Designing a minibinder against a Leptospira cofactor biosynthesis domain protein

The target is a dinitrogenase iron-molybdenum cofactor biosynthesis domain-containing protein from Leptospira, possibly just one domain of it. The site is mostly strands and loops with a little helix, mixing hydrophobic and charged side chains. All structures and binding effects here are computed predictions, and none is measured.

Target sequence: MPILVTIRPRHKINTKELQLFIKTENLTNISISKFQILFFAIDQQKQILIPEDRKTPELICSIEKKIQPNVIIKCHVGPFTYTNLWSSIQIQSISFTTEDQIRHVISEADLDDVTVWL

Starting binder, 68 residues: RRIYAPRLTPKEEAFLRRVFAEAGRLEKFEELIALARENPGRTIAIILEEGGLPDVDVDESLWSEDDF

Predicted structure:
């Protein structure tokens, strides 16, 4: 597995707000220069929600920081505010760029293997 | 697609129990929490709304990086 991504979505100040704690570990032998997650929030009926201040549902967590082999970095993403209650998070894609400038995309079949949800 | 549907933490359950008890709705809380234990994605906000308490402020202590 090239990476391990731990994700913890939470409410914060407003119960319709989404905050994400994200922890990413580089399990490769090469430094990572960029890391991205594309995700949606969805409601109990599995409808994709659009944040109040946006016209599209896509949310991007992007970390442009050197992550050396076996290093873990943490970040907070959000808040994202919705008019309806969110119930879960749908991962659209996870990708990372190694320092040799090659972009790697985690396949849909592998997403469960690289993610841990708390 | 990979979907994360969170379950309530023990801290969130304790908060909800206290809030519902103070509102005199503990029987309703027990109904909602039993449902949440069987059905992931029933967030603290959803349970507050379904329990008739949508305006309750969520305690920031429920949210901690130290558990991560």
């Amino acid at each position: 597995m090239p990476i391990l991504v731990t994700i913890r979505p939470r409410h914060k100040i407003n119960t319709k707000e989404l905050q994400l704690f994200i922890k990413t570990e580089n399990l490769t032998n090469i430094s990572i220069s960029k890391f991205q997650i594309l995700f949606f929030a969805i409601d109990q009926q599995k409808q994709i929600l659009i944040p109040e201040d946006r016209k599209t549902p896509e949310l991007i967590c992007s970390i442009e920081k050197k992550i050396q082999p076996n290093v873990i970095i943490k970040c907070h993403v959000g808040p994202f505010t919705y008019t309806n209650l969110w119930s879960s998070i749908q991962i659209q894609s996870i990708s990372f760029t190694t320092e040799d400038q090659i972009r790697h995309v985690i396949s849909e079949a592998d997403l469960d293997d690289v993610t841990v949800w708390l | 697609r990979r979907i994360y549907a969170p379950r309530l933490t023990p801290k969130e359950e304790a908060f909800l129990r206290r809030v519902f008890a103070e509102a005199g709705r503990l029987e309703k809380f027990e109904e909602l929490i039993a449902l949440a234990r069987e059905n992931p994605g029933r967030t603290i906000a959803i349970i507050l709304e379904e329990g008739g308490l949508p305006d309750v402020d969520v305690d920031e202590s429920l949210w901690s990086e130290d558990d991560f």

Each step is compared with the parent, meaning the best design so far.

Step 1. With P6K and R42K in the binder, predicted binding drops sharply, so the parent stays. Binder Pro6 only grazes target Trp86, Ser87 and Ser88, and binder Arg42 grazes target Gln44. The variant cannot be placed reliably. Losing proline's rigidity may loosen the loop, but the swaps cannot be separated.

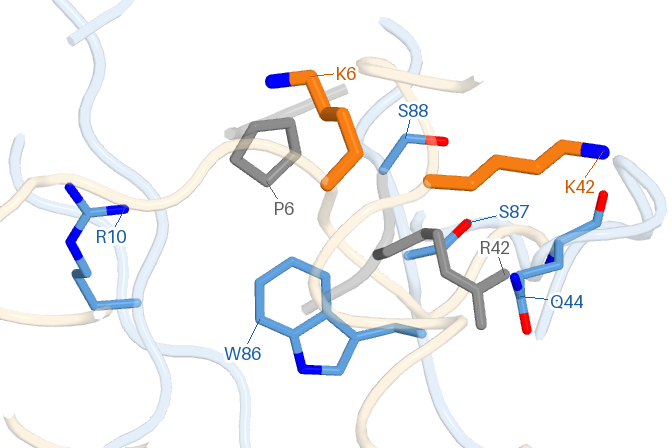
P6K and R42K laid onto the parent's pose near target Trp86, Ser87 and Gln44, with old side chains gray, new ones orange and target residues blue. These views use one predicted model apiece and draw its polar contacts as dashes; the text counts only contacts that most of the models share.

Step 2. R25Q with I44L is a predicted regression and is dropped. Binder Arg25, in the second helix, has no stable target contact, while Ile44, in the third, rests on target His11. No trustworthy pose emerges, leaving the cause open.

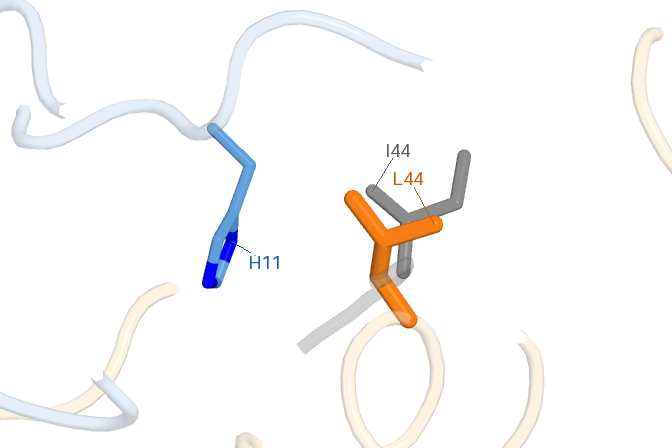
I44L beside target His11.

Step 3. E49H and V58T seem to help predicted binding greatly, and the variant becomes the parent. Binder position 49, in the third helix, keeps its contact with target Leu85. In the following loop, Val58 lay against target Thr15, whereas Thr58 hydrogen bonds to the backbone of target Lys12 and pairs backbone to backbone with Ile13. This anchoring plausibly outweighs the lost salt bridge from binder Glu60 to Lys12, though His49 may contribute too.

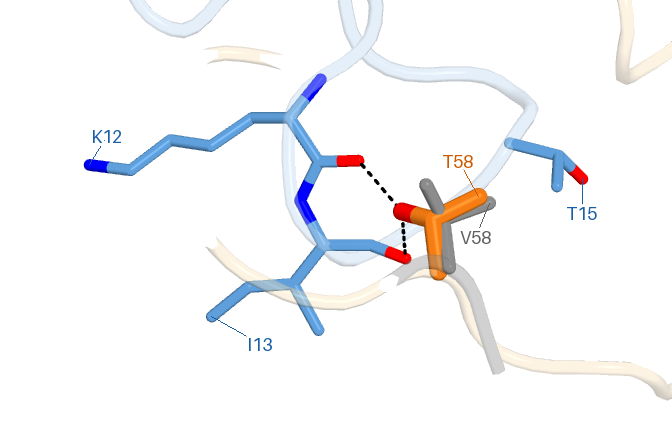
V58T with target Lys12, Ile13 and Thr15.

Step 4. Make R2T and T43S, and predicted binding falls steeply; neither is kept. Binder Thr2 retains the backbone pairing with target Ile91 but lacks arginine's salt bridge to Asp112. Binder Ser43, a methyl smaller than threonine, keeps target Ser87 but loses His11 and Trp86. The pose shifts and binder Thr58 loses its hydrogen bonds, so the damage may extend beyond the swaps.

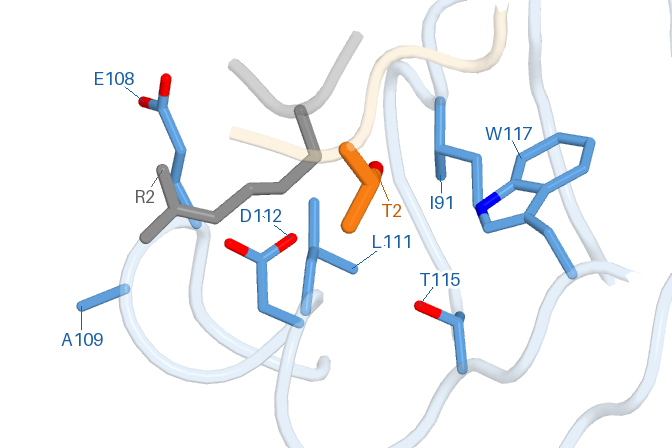
R2T near target Ile91, Leu111 and Asp112.

Step 5. R42Y with D57E is a predicted improvement and becomes the parent. Binder loop position 42 still just brushes target Gln44. Binder Glu57, one carbon longer than aspartate, now rests against target Ile13. That added reach may explain the gain, although binder Thr43 lets go of target His11 and neither swap is tested alone.

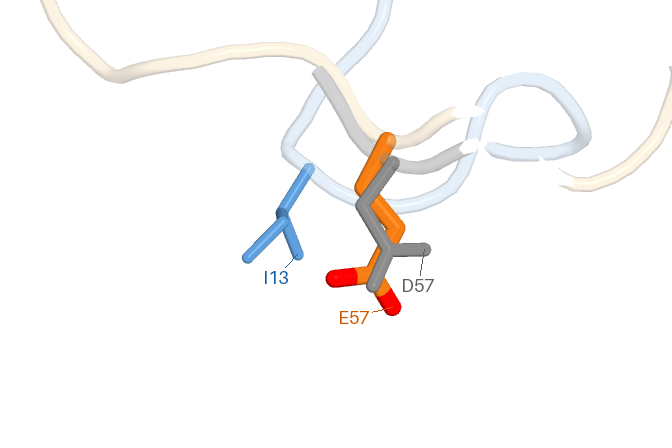
D57E beside target Ile13.

Step 6. T43W and F68L seem to hurt predicted binding badly and are discarded. Binder Trp43 gains target His11 and a hydrogen bond to the Trp86 backbone but leaves Ser87. At the binder's C-terminus, Phe68 lay among target Thr6, Arg8, Phe21, Ile22, Lys23 and Leu118. Leucine loses Thr6, Arg8 and Leu118, suggesting it underfills this patch.

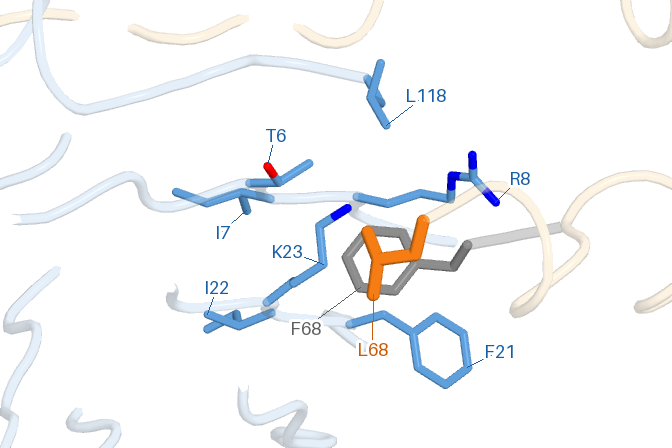
F68L among target Thr6, Arg8, Phe21, Ile22, Lys23 and Leu118.

Step 7. With I44V and T58S, predicted binding goes down and the parent stands. Binder Val44 trades target His11 for Ile13. Binder Ser58 touches Ile13 but makes neither of threonine's hydrogen bonds. Serine has a hydroxyl too, so threonine's branched shape may help hold the loop in position.

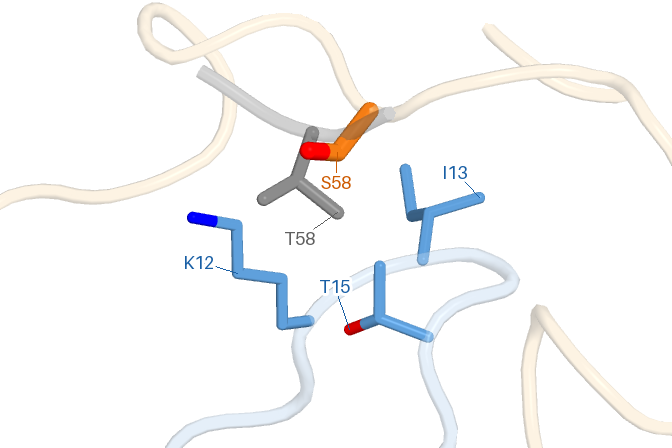
T58S with target Lys12, Ile13 and Thr15.

Step 8. E50D with E65R is a large predicted regression and is set aside. Binder Glu50 hardly meets target Gln44, while Glu65, in the tail, lies on target Phe21 and hydrogen bonds to His76. The variant's placement is uncertain. Reversing the tail's charge near basic target residues is a possible cause.

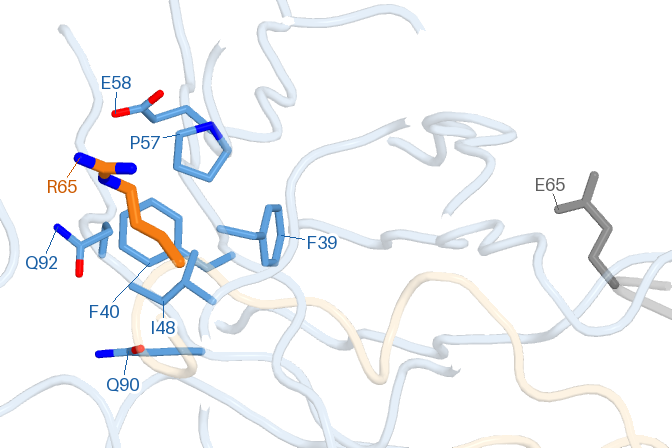
E65R laid onto the parent's pose, with target residues including Phe39, Phe40 and Glu58.

Step 9. A45L and E57D appear very harmful to predicted binding, so the parent remains. Binder Ala45 sits against target Thr15, and Glu57 against target Ile13. No dependable pose results. Leucine may crowd the helix face, and aspartate restores the shorter side chain that only grazed Ile13.

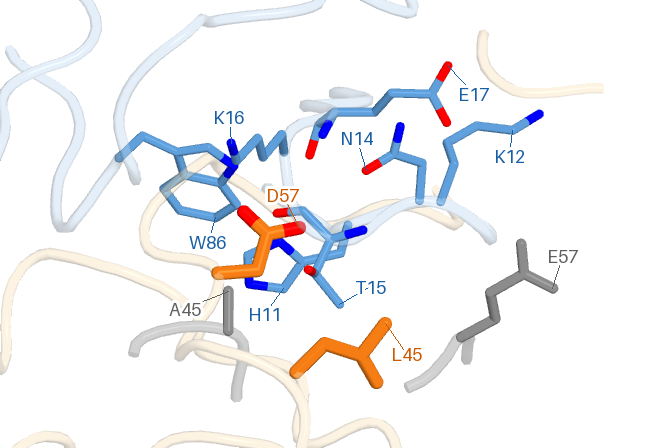
A45L and E57D laid onto the parent's pose near target His11, Lys12 and Thr15.

Step 10. Make R2Q and P54L, and predicted binding drops a long way; both are dropped. Neutral binder Gln2 keeps target Ile91 and Leu111 but loses the Asp112 salt bridge. Binder Pro54 skimmed target Thr15, and leucine makes no lasting contact. The pose moves, pulling binder Ile44 and Ala45 off target His11 and Thr15. Lost charge or lost loop stiffness could be responsible.

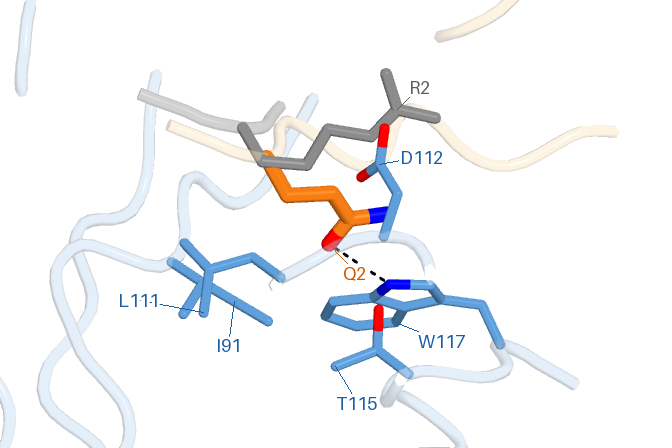
R2Q near target Ile91, Leu111 and Asp112.

Step 11. R2L with D67Q is a major predicted regression, leaving the parent in place. Binder Arg2 pairs with target Asp112, and binder Asp67 with target Arg8. The swaps neutralize a salt bridge partner at each end of the binder, which may be why no reliable pose is found.

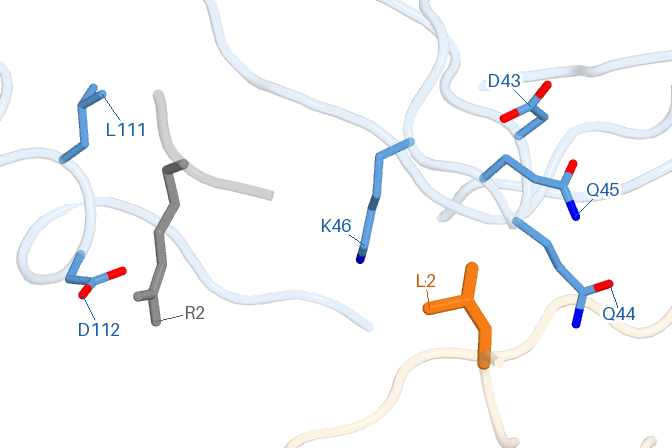
R2L laid onto the parent's pose, with target residues including Gln44, Leu111 and Asp112.

Step 12. R1Q and I44L seem to help predicted binding, and this variant is the new parent. Binder Gln1 gives up arginine's salt bridge to target Glu108 and only brushes Ile91. Binder Leu44 rests on target His11 as isoleucine did. The contacts do not explain the gain. Leucine generally suits helices better, yet the same swap lost alongside R25Q in step 2, so context appears to matter.

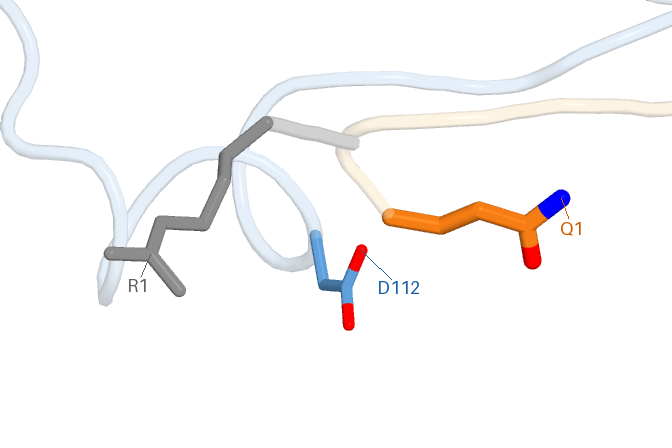
R1Q near target Asp112, with the old binder laid onto the new pose.

Step 13. With Q1R and D67W, predicted binding falls heavily and the parent is retained. Binder Arg1 picks up target Gln90, Gln92 and Glu108. Binder Trp67 lies on target Phe21 and His76, abandoning the Arg8 salt bridge, and binder Phe68 slips off target Ile22. Aromatic bulk may be a poor replacement for that charge pair, though the restored arginine could share the blame.

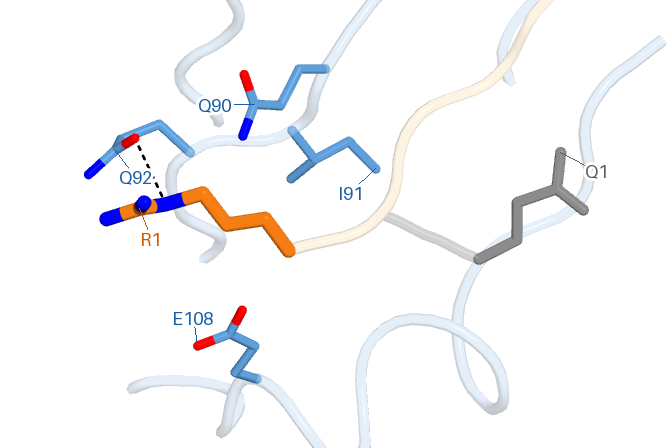
Q1R with target Gln90, Ile91, Gln92 and Glu108, the old binder laid onto the new pose.

Step 14. G41K with I46M is a steep predicted regression and is not kept. Binder Gly41 hydrogen bonds through its backbone to target Ser87, a contact lysine loses. Binder Ile46 spans target Gln44, Leu85 and Ser87, while methionine reaches only Gln44. Glycine's backbone freedom and isoleucine's compact branching may both suit this spot.

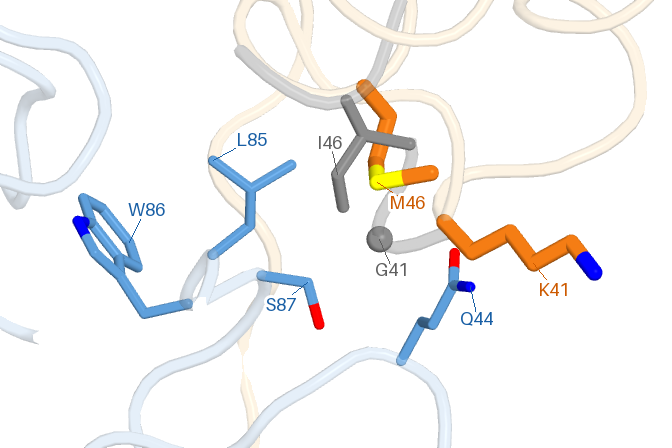
I46M and G41K with target Gln44, Leu85, Trp86 and Ser87.

Step 15. T9D and F68Y seem to hurt predicted binding considerably, and the parent stays. Binder Asp9 forms a salt bridge with target Arg10, which threonine only grazed. Binder Tyr68 keeps target Phe21 and Ile22 and leans on Lys74, but leaves Thr6, Arg8, Lys23 and Leu118. The extra hydroxyl may keep the ring from seating, at a cost the new charge pair does not cover.

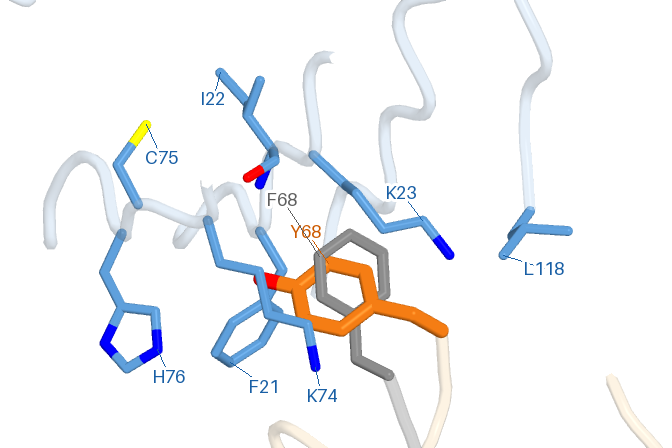
F68Y among target Phe21, Ile22, Lys23, Lys74 and Leu118.

Step 16. Make E50H and L62D, and predicted binding declines sharply, so both are discarded. Binder Glu50 and Leu62 make only glancing contact with target Gln44 and Arg10, respectively. The variant has no credible placement, and such faint contacts do not say why.

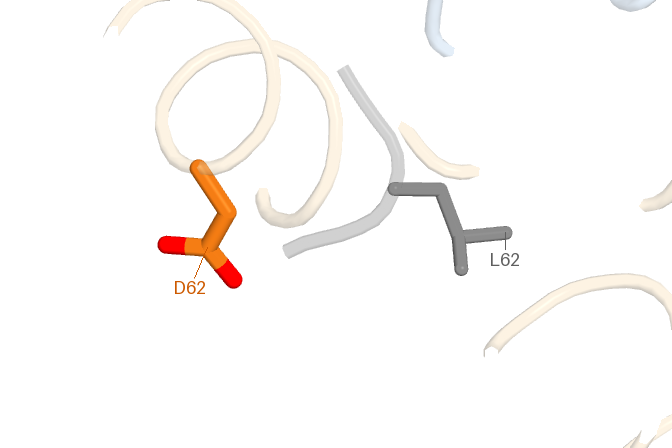
L62D laid onto the parent's pose, with no target residue close enough to draw.

Step 17. V56I with L62K is a large predicted regression and is dropped. Binder loop position 56 still skims target Thr15. Binder Lys62 loses leucine's light contact with target Arg10, perhaps through charge repulsion. Nearby, binder Glu57 leaves target Ile13 and binder Thr58 loses its bond to target Lys12, suggesting a disturbed loop.

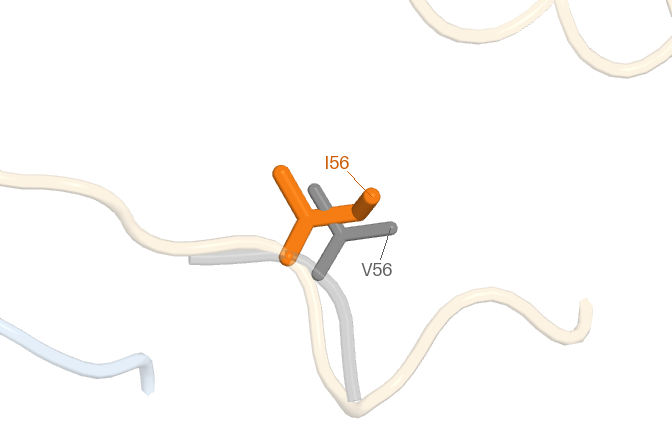
V56I, with no target residue close enough to draw.

Step 18. R2Q and H49N seem to hurt predicted binding, and the parent holds. In this parent, binder Arg2 contacts target Ile91 and Leu111 without the Asp112 salt bridge. Glutamine keeps both and hydrogen bonds to Asp112, while binder Asn49 touches target Leu85 as histidine did. The contacts do not account for the decline.

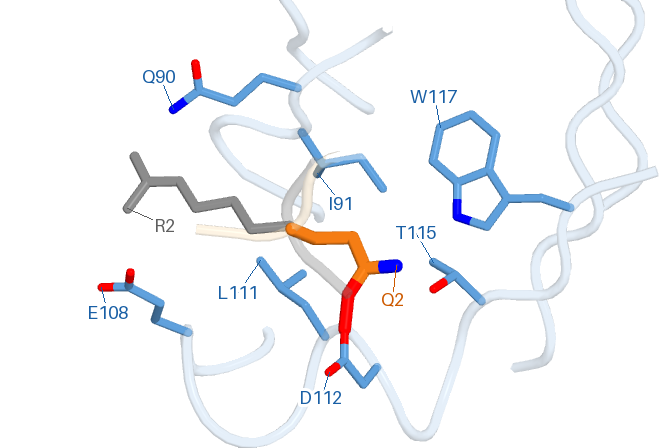
R2Q near target Ile91, Leu111 and Asp112.

Step 19. With T58V and L62Y, predicted binding goes far down, and neither is carried forward. Binder Val58 keeps the backbone pairing with target Ile13 but has no hydroxyl for the Lys12 backbone. Binder Tyr62 gains contact with target Arg10 and His11, including a hydrogen bond. The missing hydroxyl is a plausible cause, though every variant altering Leu62 also fares badly.

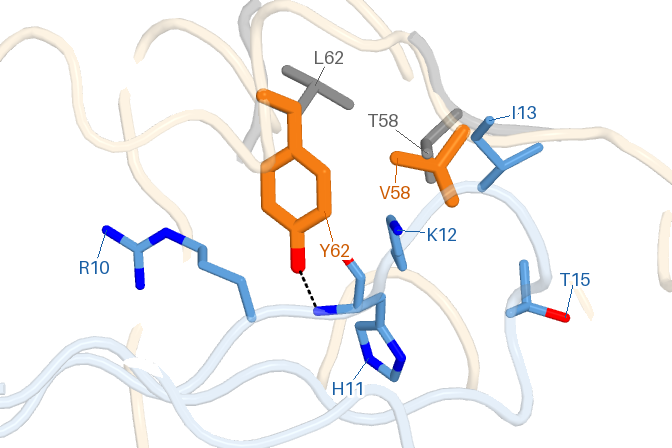
T58V and L62Y with target Arg10, His11, Lys12, Ile13 and Thr15.

The best design is the one from step 12, carrying R1Q, R42Y, I44L, E49H, D57E and V58T. It is predicted to bind far better than the start, with a confidently modelled interface.

Final binder: QRIYAPRLTPKEEAFLRRVFAEAGRLEKFEELIALARENPGYTLAIILHEGGLPDVETDESLWSEDDF

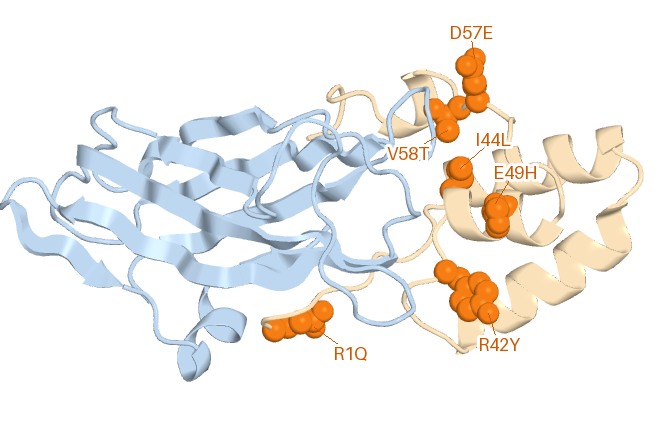
The final complex, with the target pale blue, the binder pale orange and side chains that differ from the start as orange spheres.

The predictions favor a binder that grips this target in several places, though paired swaps make each residue's role an inference. At the N-terminus, binder Arg2 and Tyr4 pair with the backbone of target Ile91 and Ile89, while Ile3 and Tyr4 cover target Ile42, Pro9 and Trp117. Arginine is preferred at binder position 2, even though its salt bridge does not persist.

In the middle, the models favor binder Gly41 and Thr43 beside target Trp86 and Ser87, a hydrophobic Leu44 on target His11, a small Ala45 against target Thr15, and a branched Ile46 with His49 on target Leu85. The target's Lys12 and Ile13 are best met by binder Thr58, offering both hydroxyl and branching, with the longer Glu57 and aromatic Trp63 alongside. The tail favors an acid at binder position 67 for target Arg8, and phenylalanine at 68 for the patch around target Phe21 and Leu118.

The predictions argue against resizing Phe68, neutralizing Asp67, reversing the charge of Glu65, enlarging Gly41 or Ala45, and replacing Thr58 or Leu62 in the binder. New contacts at the edges repeatedly fail to improve predicted binding when established ones are lost.